A nanobody against a Rhizobium RelE/ParE family toxin

The surface this nanobody covers belongs to a Rhizobium type II toxin-antitoxin system toxin of the RelE/ParE family. It spans helices and a stretch of strand, mixing charged and aromatic side chains. All structures and binding effects here are computed, and experiments would be needed to confirm them.

Target sequence: MAELVFTNRAKRDLRRMWQTIARHNNTAADGLYQRMMAKLQRASAYPFIGPARPEIAERARVIVEGNYIAIYEPTNTGILVVGIVDGRRDPETW

Starting binder: QVQLVESGGGLVQPGRSLRLSCAASGYTIRYAIMAWYRQAPGKQRELVASIFSFGGTDYADSVKGRFTISRDNGKNTVYLQMNSLKPEDTAVYYCNVRSKNYWGQGTQVTVSS

The two are predicted to dock like this:
């Protein structure tokens, strides 16, 4: 059974992503959230689907939705999402 | 086929409580933002409460402190605990998966003397 797990940081990042968009458009915020989650659920079944980003961390892979980037790593049973960042911000702050 | 089935509505006196349930089938709610909406006669449907997949909640100002949204992912069910009910809470209450066009048929809540 594929597992999709989030760190505490990733949970906070998801909420912040939603809140940032929702200030301007609740429907857009809901859509972004759903599409990101759908991509992450797919990645839990296919953990290597996202491109590797070893400059972030040795096992890091990414999934992009809109301007946001989910950073995850494969696990034995799926993936662990470690952060979700605004891709327009400086990568060193990720 | 996705179904959302609301239950727990009824006729109650002001100041009483009701607990609404929304059982989902054909769709796993674990990773979804779930919400309760209500629609009173002659008014637009309004958001009452929402709950993130990780438990964060948000409420309309008119129900803060009185209503509590919760979820049980194991039962694939969302709840709305409605305390201190007022006549202005009278409406049909709908469960919804936010970002999707999945709605139940609603459950009537009537608060009257």
């Amino acid at each position: 059974m594929a597992e999709l797990v989030f760190t505490n940081r990733a949970k906070r990042d998801l909420r912040r992503m939603w809140q940032t968009i929702a200030r301007h458009n609740n429907t857009a915020a809901d859509g972004l959230y759903q599409r990101m989650m759908a991509k992450l659920q797919r990645a839990s079944a296919y953990p290597f689907i996202g491109p590797a980003r070893p400059e972030i961390a040795e096992r890091a892979r990414v999934i992009v939705e809109g301007n946001y980037i989910a950073i995850y790593e494969p696990t034995n049973t799926g993936i662990l999402v470690v952060g979700i960042v605004d891709g327009r911000r400086d990568p060193e702050t990720w | 086929q996705v179904q959302l089935v609301e239950s727990g509505g009824g006729l109650v006196q002001p100041g009483r409580s009701l607990r609404l349930s929304c059982a989902a089938s054909g769709y796993t709610i674990r990773y979804a933002i779930m919400a309760w909406y209500r629609q009173a006669p002659g008014k637009q449907r309004e958001l009452v409460a929402s709950i993130f997949s990780f438990g964060g909640t948000d409420y309309a100002d008119s129900v803060k402190g009185r209503f509590t949204i919760s979820r049980d992912n194991g039962k694939n069910t969302v709840y709305l605990q409605m305390n201190s009910l007022k006549p202005e809470d009278t409406a049909v209450y709908y469960c919804n998966v936010r970002s999707k066009n999945y709605w139940g048929q609603g459950t009537q809540v009537t608060v009257s003397s």

Numbering runs sequentially along each chain, without an antibody scheme. Initially, the binder's CDR1 loop meets target Leu4, Trp18, Tyr33, Met37 and Gln41; CDR2 meets Phe6, Lys11, Leu14, Arg15, Trp18 and Tyr33; and CDR3 meets Asp30 and Gln34. Each variant changes the binder and is compared with the running best.

1. What happens on changing Phe54 to Asp and Gly56 to Phe in CDR2, and Ser99 to Ala in CDR3? Result: The variant comes out ahead in the prediction and becomes the running best. Phe54 lay against target Phe6, Lys11 and Leu14; Asp54 meets Lys11, Arg12 and Arg15, forming a salt bridge with Arg15. Phe56 rests on that arginine, which glycine only grazed. Position 99 keeps target Gln34 and trades Asp30 for Tyr33. The pose shifts, taking binder Tyr31 from target Leu4, Met37 and Gln41 to Lys11. An acid plausibly suits this basic patch, but no single change can take the credit.

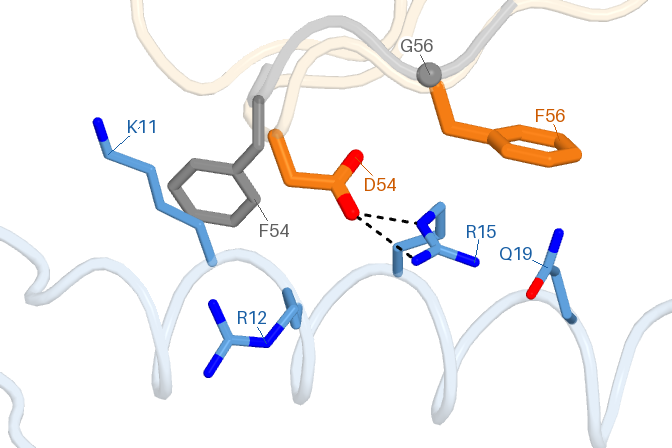
Phe54 to Asp and Gly56 to Phe near target Lys11, Arg12, Arg15 and Gln19, with the old binder laid onto the new pose; old side chains are gray, new ones orange and target residues blue. Dashes in these pictures mark polar contacts in a single prediction; the text goes by what most predictions agree on, which may be fewer bonds.

2. How does Lys100 to Asn, in CDR3, fare? Result: It is expected to hurt greatly. Lysine lies against target Gln34, which the shorter asparagine hardly reaches. Lost reach or lost charge may matter, though this contact alone scarcely explains so large an effect.

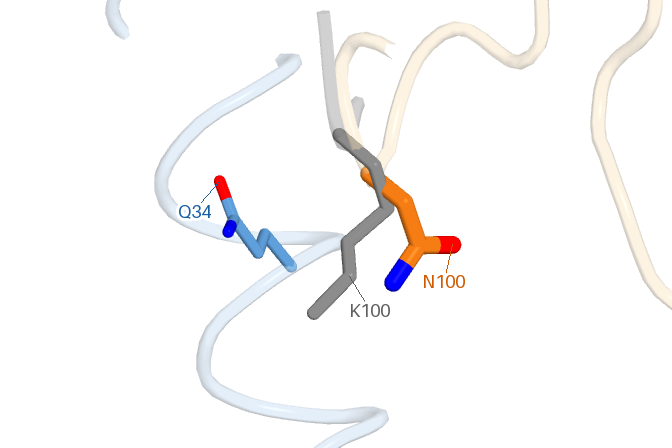
Lys100 to Asn beside target Gln34.

3. What about Tyr31 to Asn and Ala32 to Ile in CDR1, with Phe56 to Glu? Result: The variant comes out far behind in the prediction. Tyr31 had contacted target Phe6 and Lys11, with a backbone hydrogen bond to Tyr33; Ala32 grazed Tyr33, and Phe56 covered Arg15. The variant cannot be placed reliably. Removing two contacting rings may be responsible, but the changes cannot be separated.

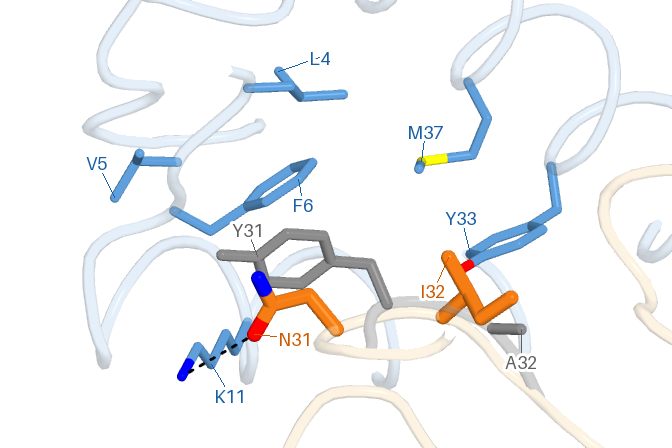
Tyr31 to Asn and Ala32 to Ile near target Phe6, Lys11 and Tyr33.

4. What follows from Tyr31 to Ala, Phe52 to Ile and Asp54 to Gly? Result: Together they are expected to hurt badly. They remove the ring against target Phe6 and Lys11, the CDR2 ring against Arg15 and Trp18, and the acid paired with Arg15. No dependable pose emerges, and any of these losses could contribute.

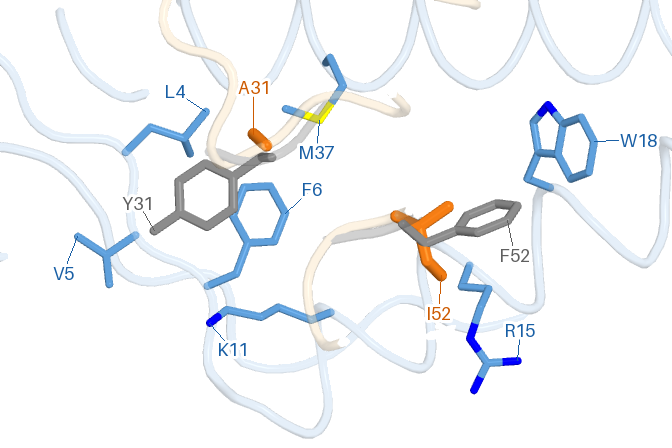
Tyr31 to Ala and Phe52 to Ile, laid onto the earlier pose, near target Phe6, Lys11, Arg15 and Trp18.

5. And Asp54 to Gly alone? Result: This comes out well behind in the prediction. The Arg15 salt bridge and the contacts with target Lys11 and Arg12 give way to a backbone hydrogen bond with target Tyr33. As the pose shifts, binder Ile33 gains target Asp30, while binder Tyr31 leaves Phe6, Lys11 and its hydrogen bond for Leu4 and Gln41. Aspartate seems to anchor CDR2 on the basic patch.

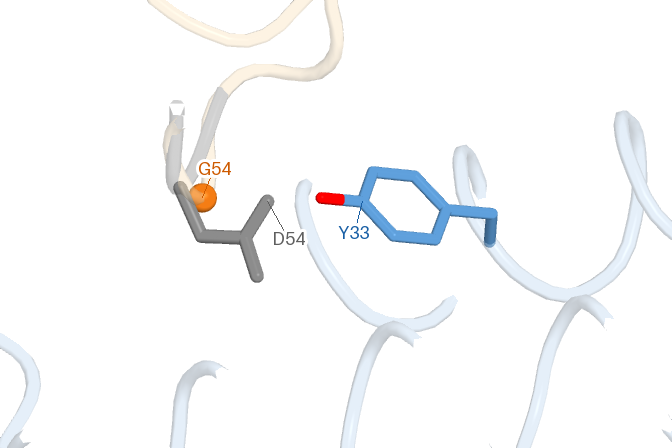
Asp54 to Gly near target Tyr33, with the old binder laid onto the new pose.

6. What does Tyr31 to Phe do? Result: It is expected to hurt. The residue keeps target Phe6 and the backbone hydrogen bond, but exchanges Lys11 for Leu4 and Met37; binder Ala99 also loses target Tyr33. Without its hydroxyl, the ring may favor greasier neighbors and sit less well overall.

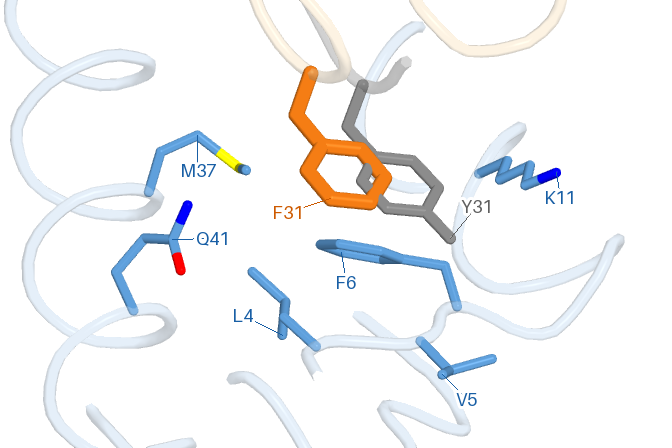
Tyr31 to Phe among target Leu4, Phe6, Lys11 and Met37.

7. Where does Ala99 to Gly lead? Result: It comes out far ahead in the prediction and becomes the running best, retaining Asp54 and Phe56. Alanine pressed on target Tyr33 and Gln34, whereas glycine only brushes Asp30 and Gln34. Its neighbor Arg98, however, gains a backbone hydrogen bond with target Gln34, and binder Ser53 reaches target Lys11. Glycine's small size and backbone freedom may let the loops settle more closely.

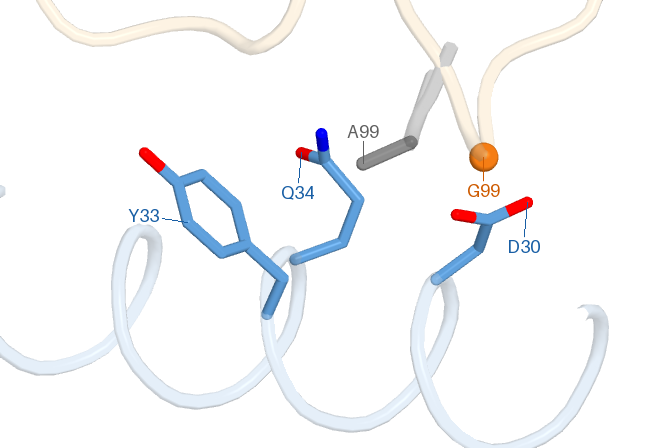
Ala99 to Gly beside target Asp30, Tyr33 and Gln34.

8. How do Tyr27 to Arg, Tyr31 to Ile and Ala32 to Gly, all in CDR1, fare? Result: The prediction puts them far behind. Tyr27 and Ala32 only skimmed target Gln34 and Tyr33, respectively, while Tyr31 lay against Val5, Phe6 and Lys11. The variant's placement is uncertain. Losing the Tyr31 ring is a plausible cause, as is an altered loop shape.

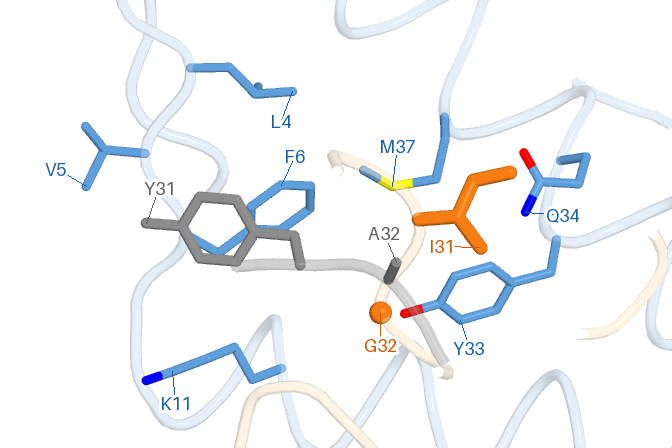
Tyr31 to Ile and Ala32 to Gly, laid onto the earlier pose, near target Val5, Phe6, Lys11 and Tyr33.

9. What comes of Ile33 to Leu, Phe56 to Leu and Arg98 to His? Result: The combination is expected to hurt severely. Ile33 had fitted against target Trp18 and Tyr33, Phe56 against Arg15, and Arg98 against Trp18 and Asp30. No reliable pose is found. Histidine, shorter and mostly neutral, would probably struggle to keep arginine's salt bridge with Asp30, though its share is unknown.

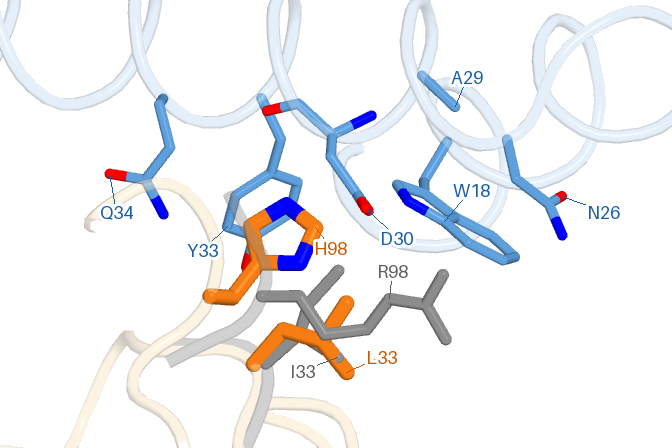
Arg98 to His and Ile33 to Leu, laid onto the earlier pose, near target Trp18, Asp30 and Tyr33.

10. What is the effect of Phe56 to Tyr? Result: The variant comes out far behind in the prediction. The ring moves from target Arg15 to Lys11, the pose shifts, and binder Tyr31 loses target Val5. The added hydroxyl may disturb the ring's fit over the arginine.

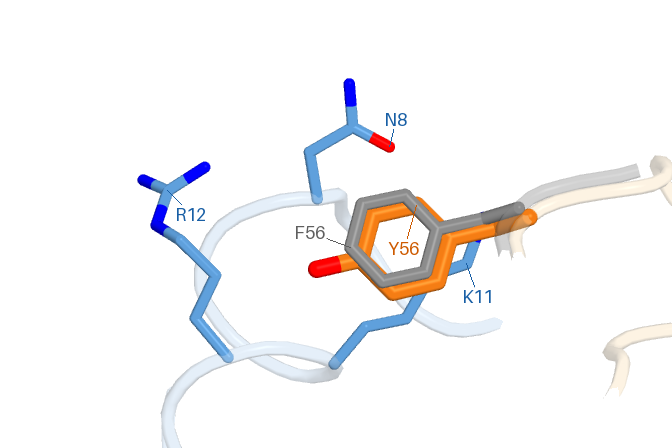
Phe56 to Tyr near target Asn8, Lys11 and Arg12, with the old binder laid onto the new pose.

11. What about Arg98 to Leu? Result: It is expected to hurt greatly. Arginine contacted target Trp18, paired with Asp30 and made a backbone hydrogen bond with Gln34. In a different pose, leucine meets target Tyr33 and Met37, with a backbone hydrogen bond to Gln41. The long, positive side chain appears to help position the whole binder.

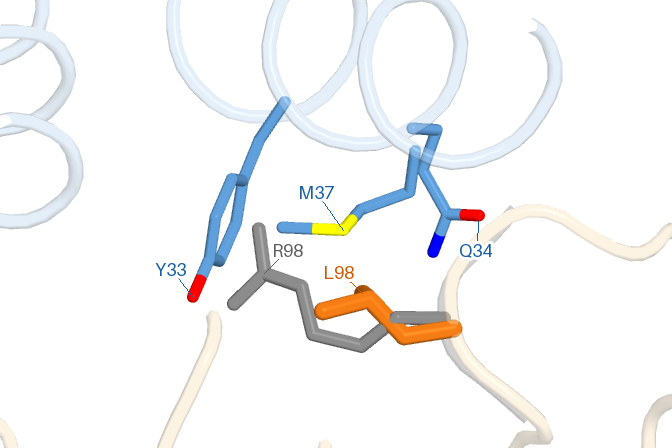
Arg98 to Leu near target Tyr33, Gln34 and Met37, with the old binder laid onto the new pose.

12. How does Phe52 to Glu turn out? Result: It lands far behind in the prediction. Phenylalanine lay against target Arg15 and Trp18; with glutamate, the binder cannot be confidently placed. Although an acid could pair with arginine, this spot seems to need a broad nonpolar face beside the tryptophan.

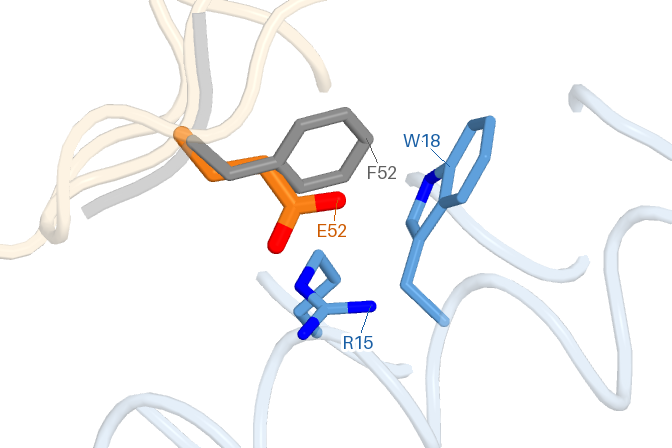
Phe52 to Glu, laid onto the earlier pose, beside target Arg15 and Trp18.

13. And Tyr27 to Trp? Result: This is expected to hurt. Tyrosine only grazed target Gln34, and the larger tryptophan makes no consistent target contact. So small a difference in contacts leaves the outcome unexplained.

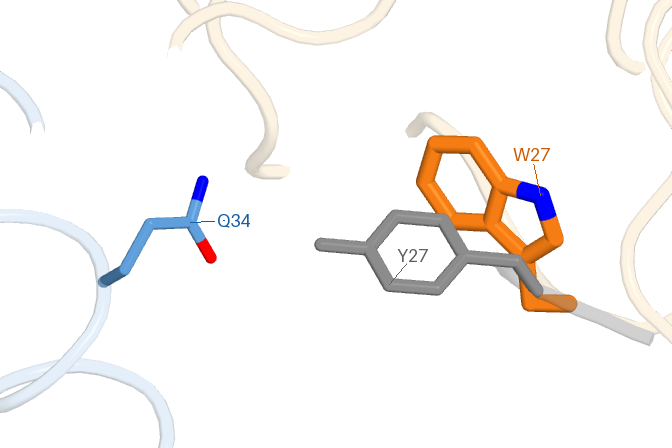
Tyr27 to Trp near target Gln34.

14. What happens with Phe52 to Leu, Phe56 to Leu and Gly99 to Asp? Result: They come out far behind in the prediction, without a trustworthy pose. Both rings that rested on target Arg15 are gone, and an acid replaces the glycine that brushed target Asp30 and Gln34. Poorer packing, crowding and charge repulsion are all possible causes.

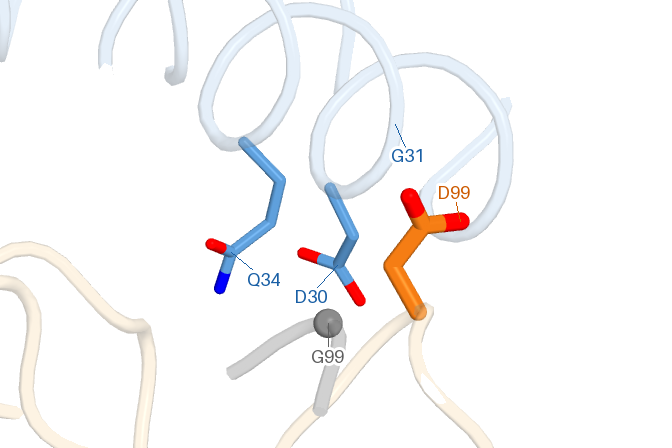
Gly99 to Asp near target Asp30, Gly31 and Gln34.

15. What do Ile33 to Pro, Phe52 to Leu and Asp54 to Glu do? Result: They are expected to hurt badly. Binder position 33 keeps target Tyr33 but trades Trp18 for Gln34. Leu52 retains Arg15 and Trp18 and adds Tyr33, while Glu54 keeps only Lys11, losing the salt bridge. Binder Tyr31 leaves target Val5, Phe6 and Lys11 for Leu4, Met37 and Gln41. The acid's length may matter, but its effect is not isolated.

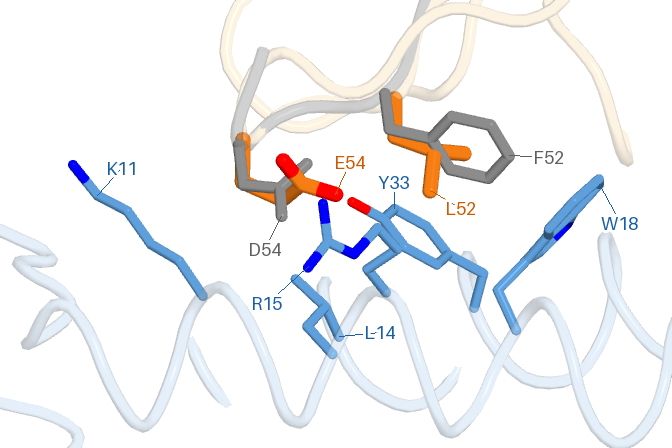
Asp54 to Glu and Phe52 to Leu near target Lys11, Arg15, Trp18 and Tyr33, with the old binder laid onto the new pose.

16. How does Ile33 to Met fare? Result: The prediction leaves it far behind. Methionine still meets target Trp18 and Tyr33, but binder Tyr31 and Ser53 both lose target Lys11. Isoleucine's compact, branched shape may seat the neighboring residues better than a long, flexible chain.

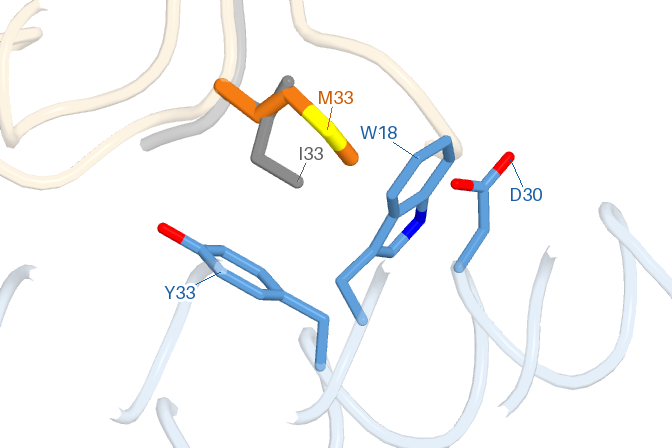
Ile33 to Met beside target Trp18, Asp30 and Tyr33.

The overall best is variant 7, which differs from the start by Phe54 to Asp, Gly56 to Phe and Ser99 to Gly. It comes out far ahead of the start in the prediction, with a confidently modelled interface.

Final binder: QVQLVESGGGLVQPGRSLRLSCAASGYTIRYAIMAWYRQAPGKQRELVASIFSDGFTDYADSVKGRFTISRDNGKNTVYLQMNSLKPEDTAVYYCNVRGKNYWGQGTQVTVSS

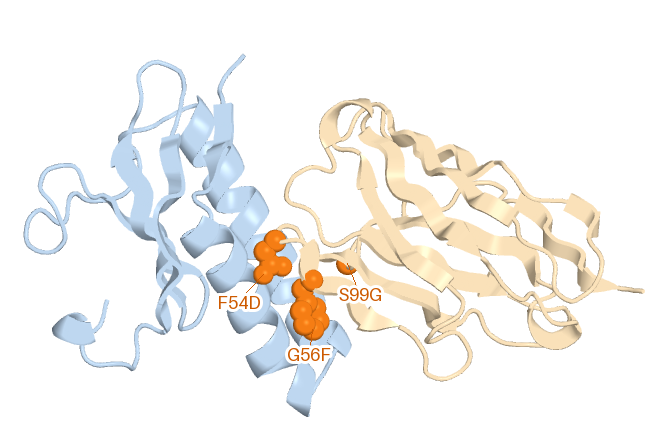
The whole final complex, with the target pale blue, the binder pale orange and side chains that differ from the start as orange spheres.

What does this target want from a binder? The predictions favor complementary charges at two sites: binder Asp54 against the target's Lys11, Arg12 and Arg15, and binder Arg98 against target Asp30. They favor nonpolar shapes around target Arg15, Trp18 and Tyr33, supplied by phenylalanine at binder positions 52 and 56 and branched isoleucine at 33. Binder position 31 does best with tyrosine against target Val5, Phe6 and Lys11. Beside target Gln34, CDR3 does best with tiny glycine at 99 and long lysine at 100.

The predictions argue against removing either salt-bridging side chain, putting an acid at binder position 52, or enlarging Tyr27. Even similar residues warrant caution: Tyr31 to Phe, Phe56 to Tyr and Ile33 to Met are each expected to hurt, although all still touch the target.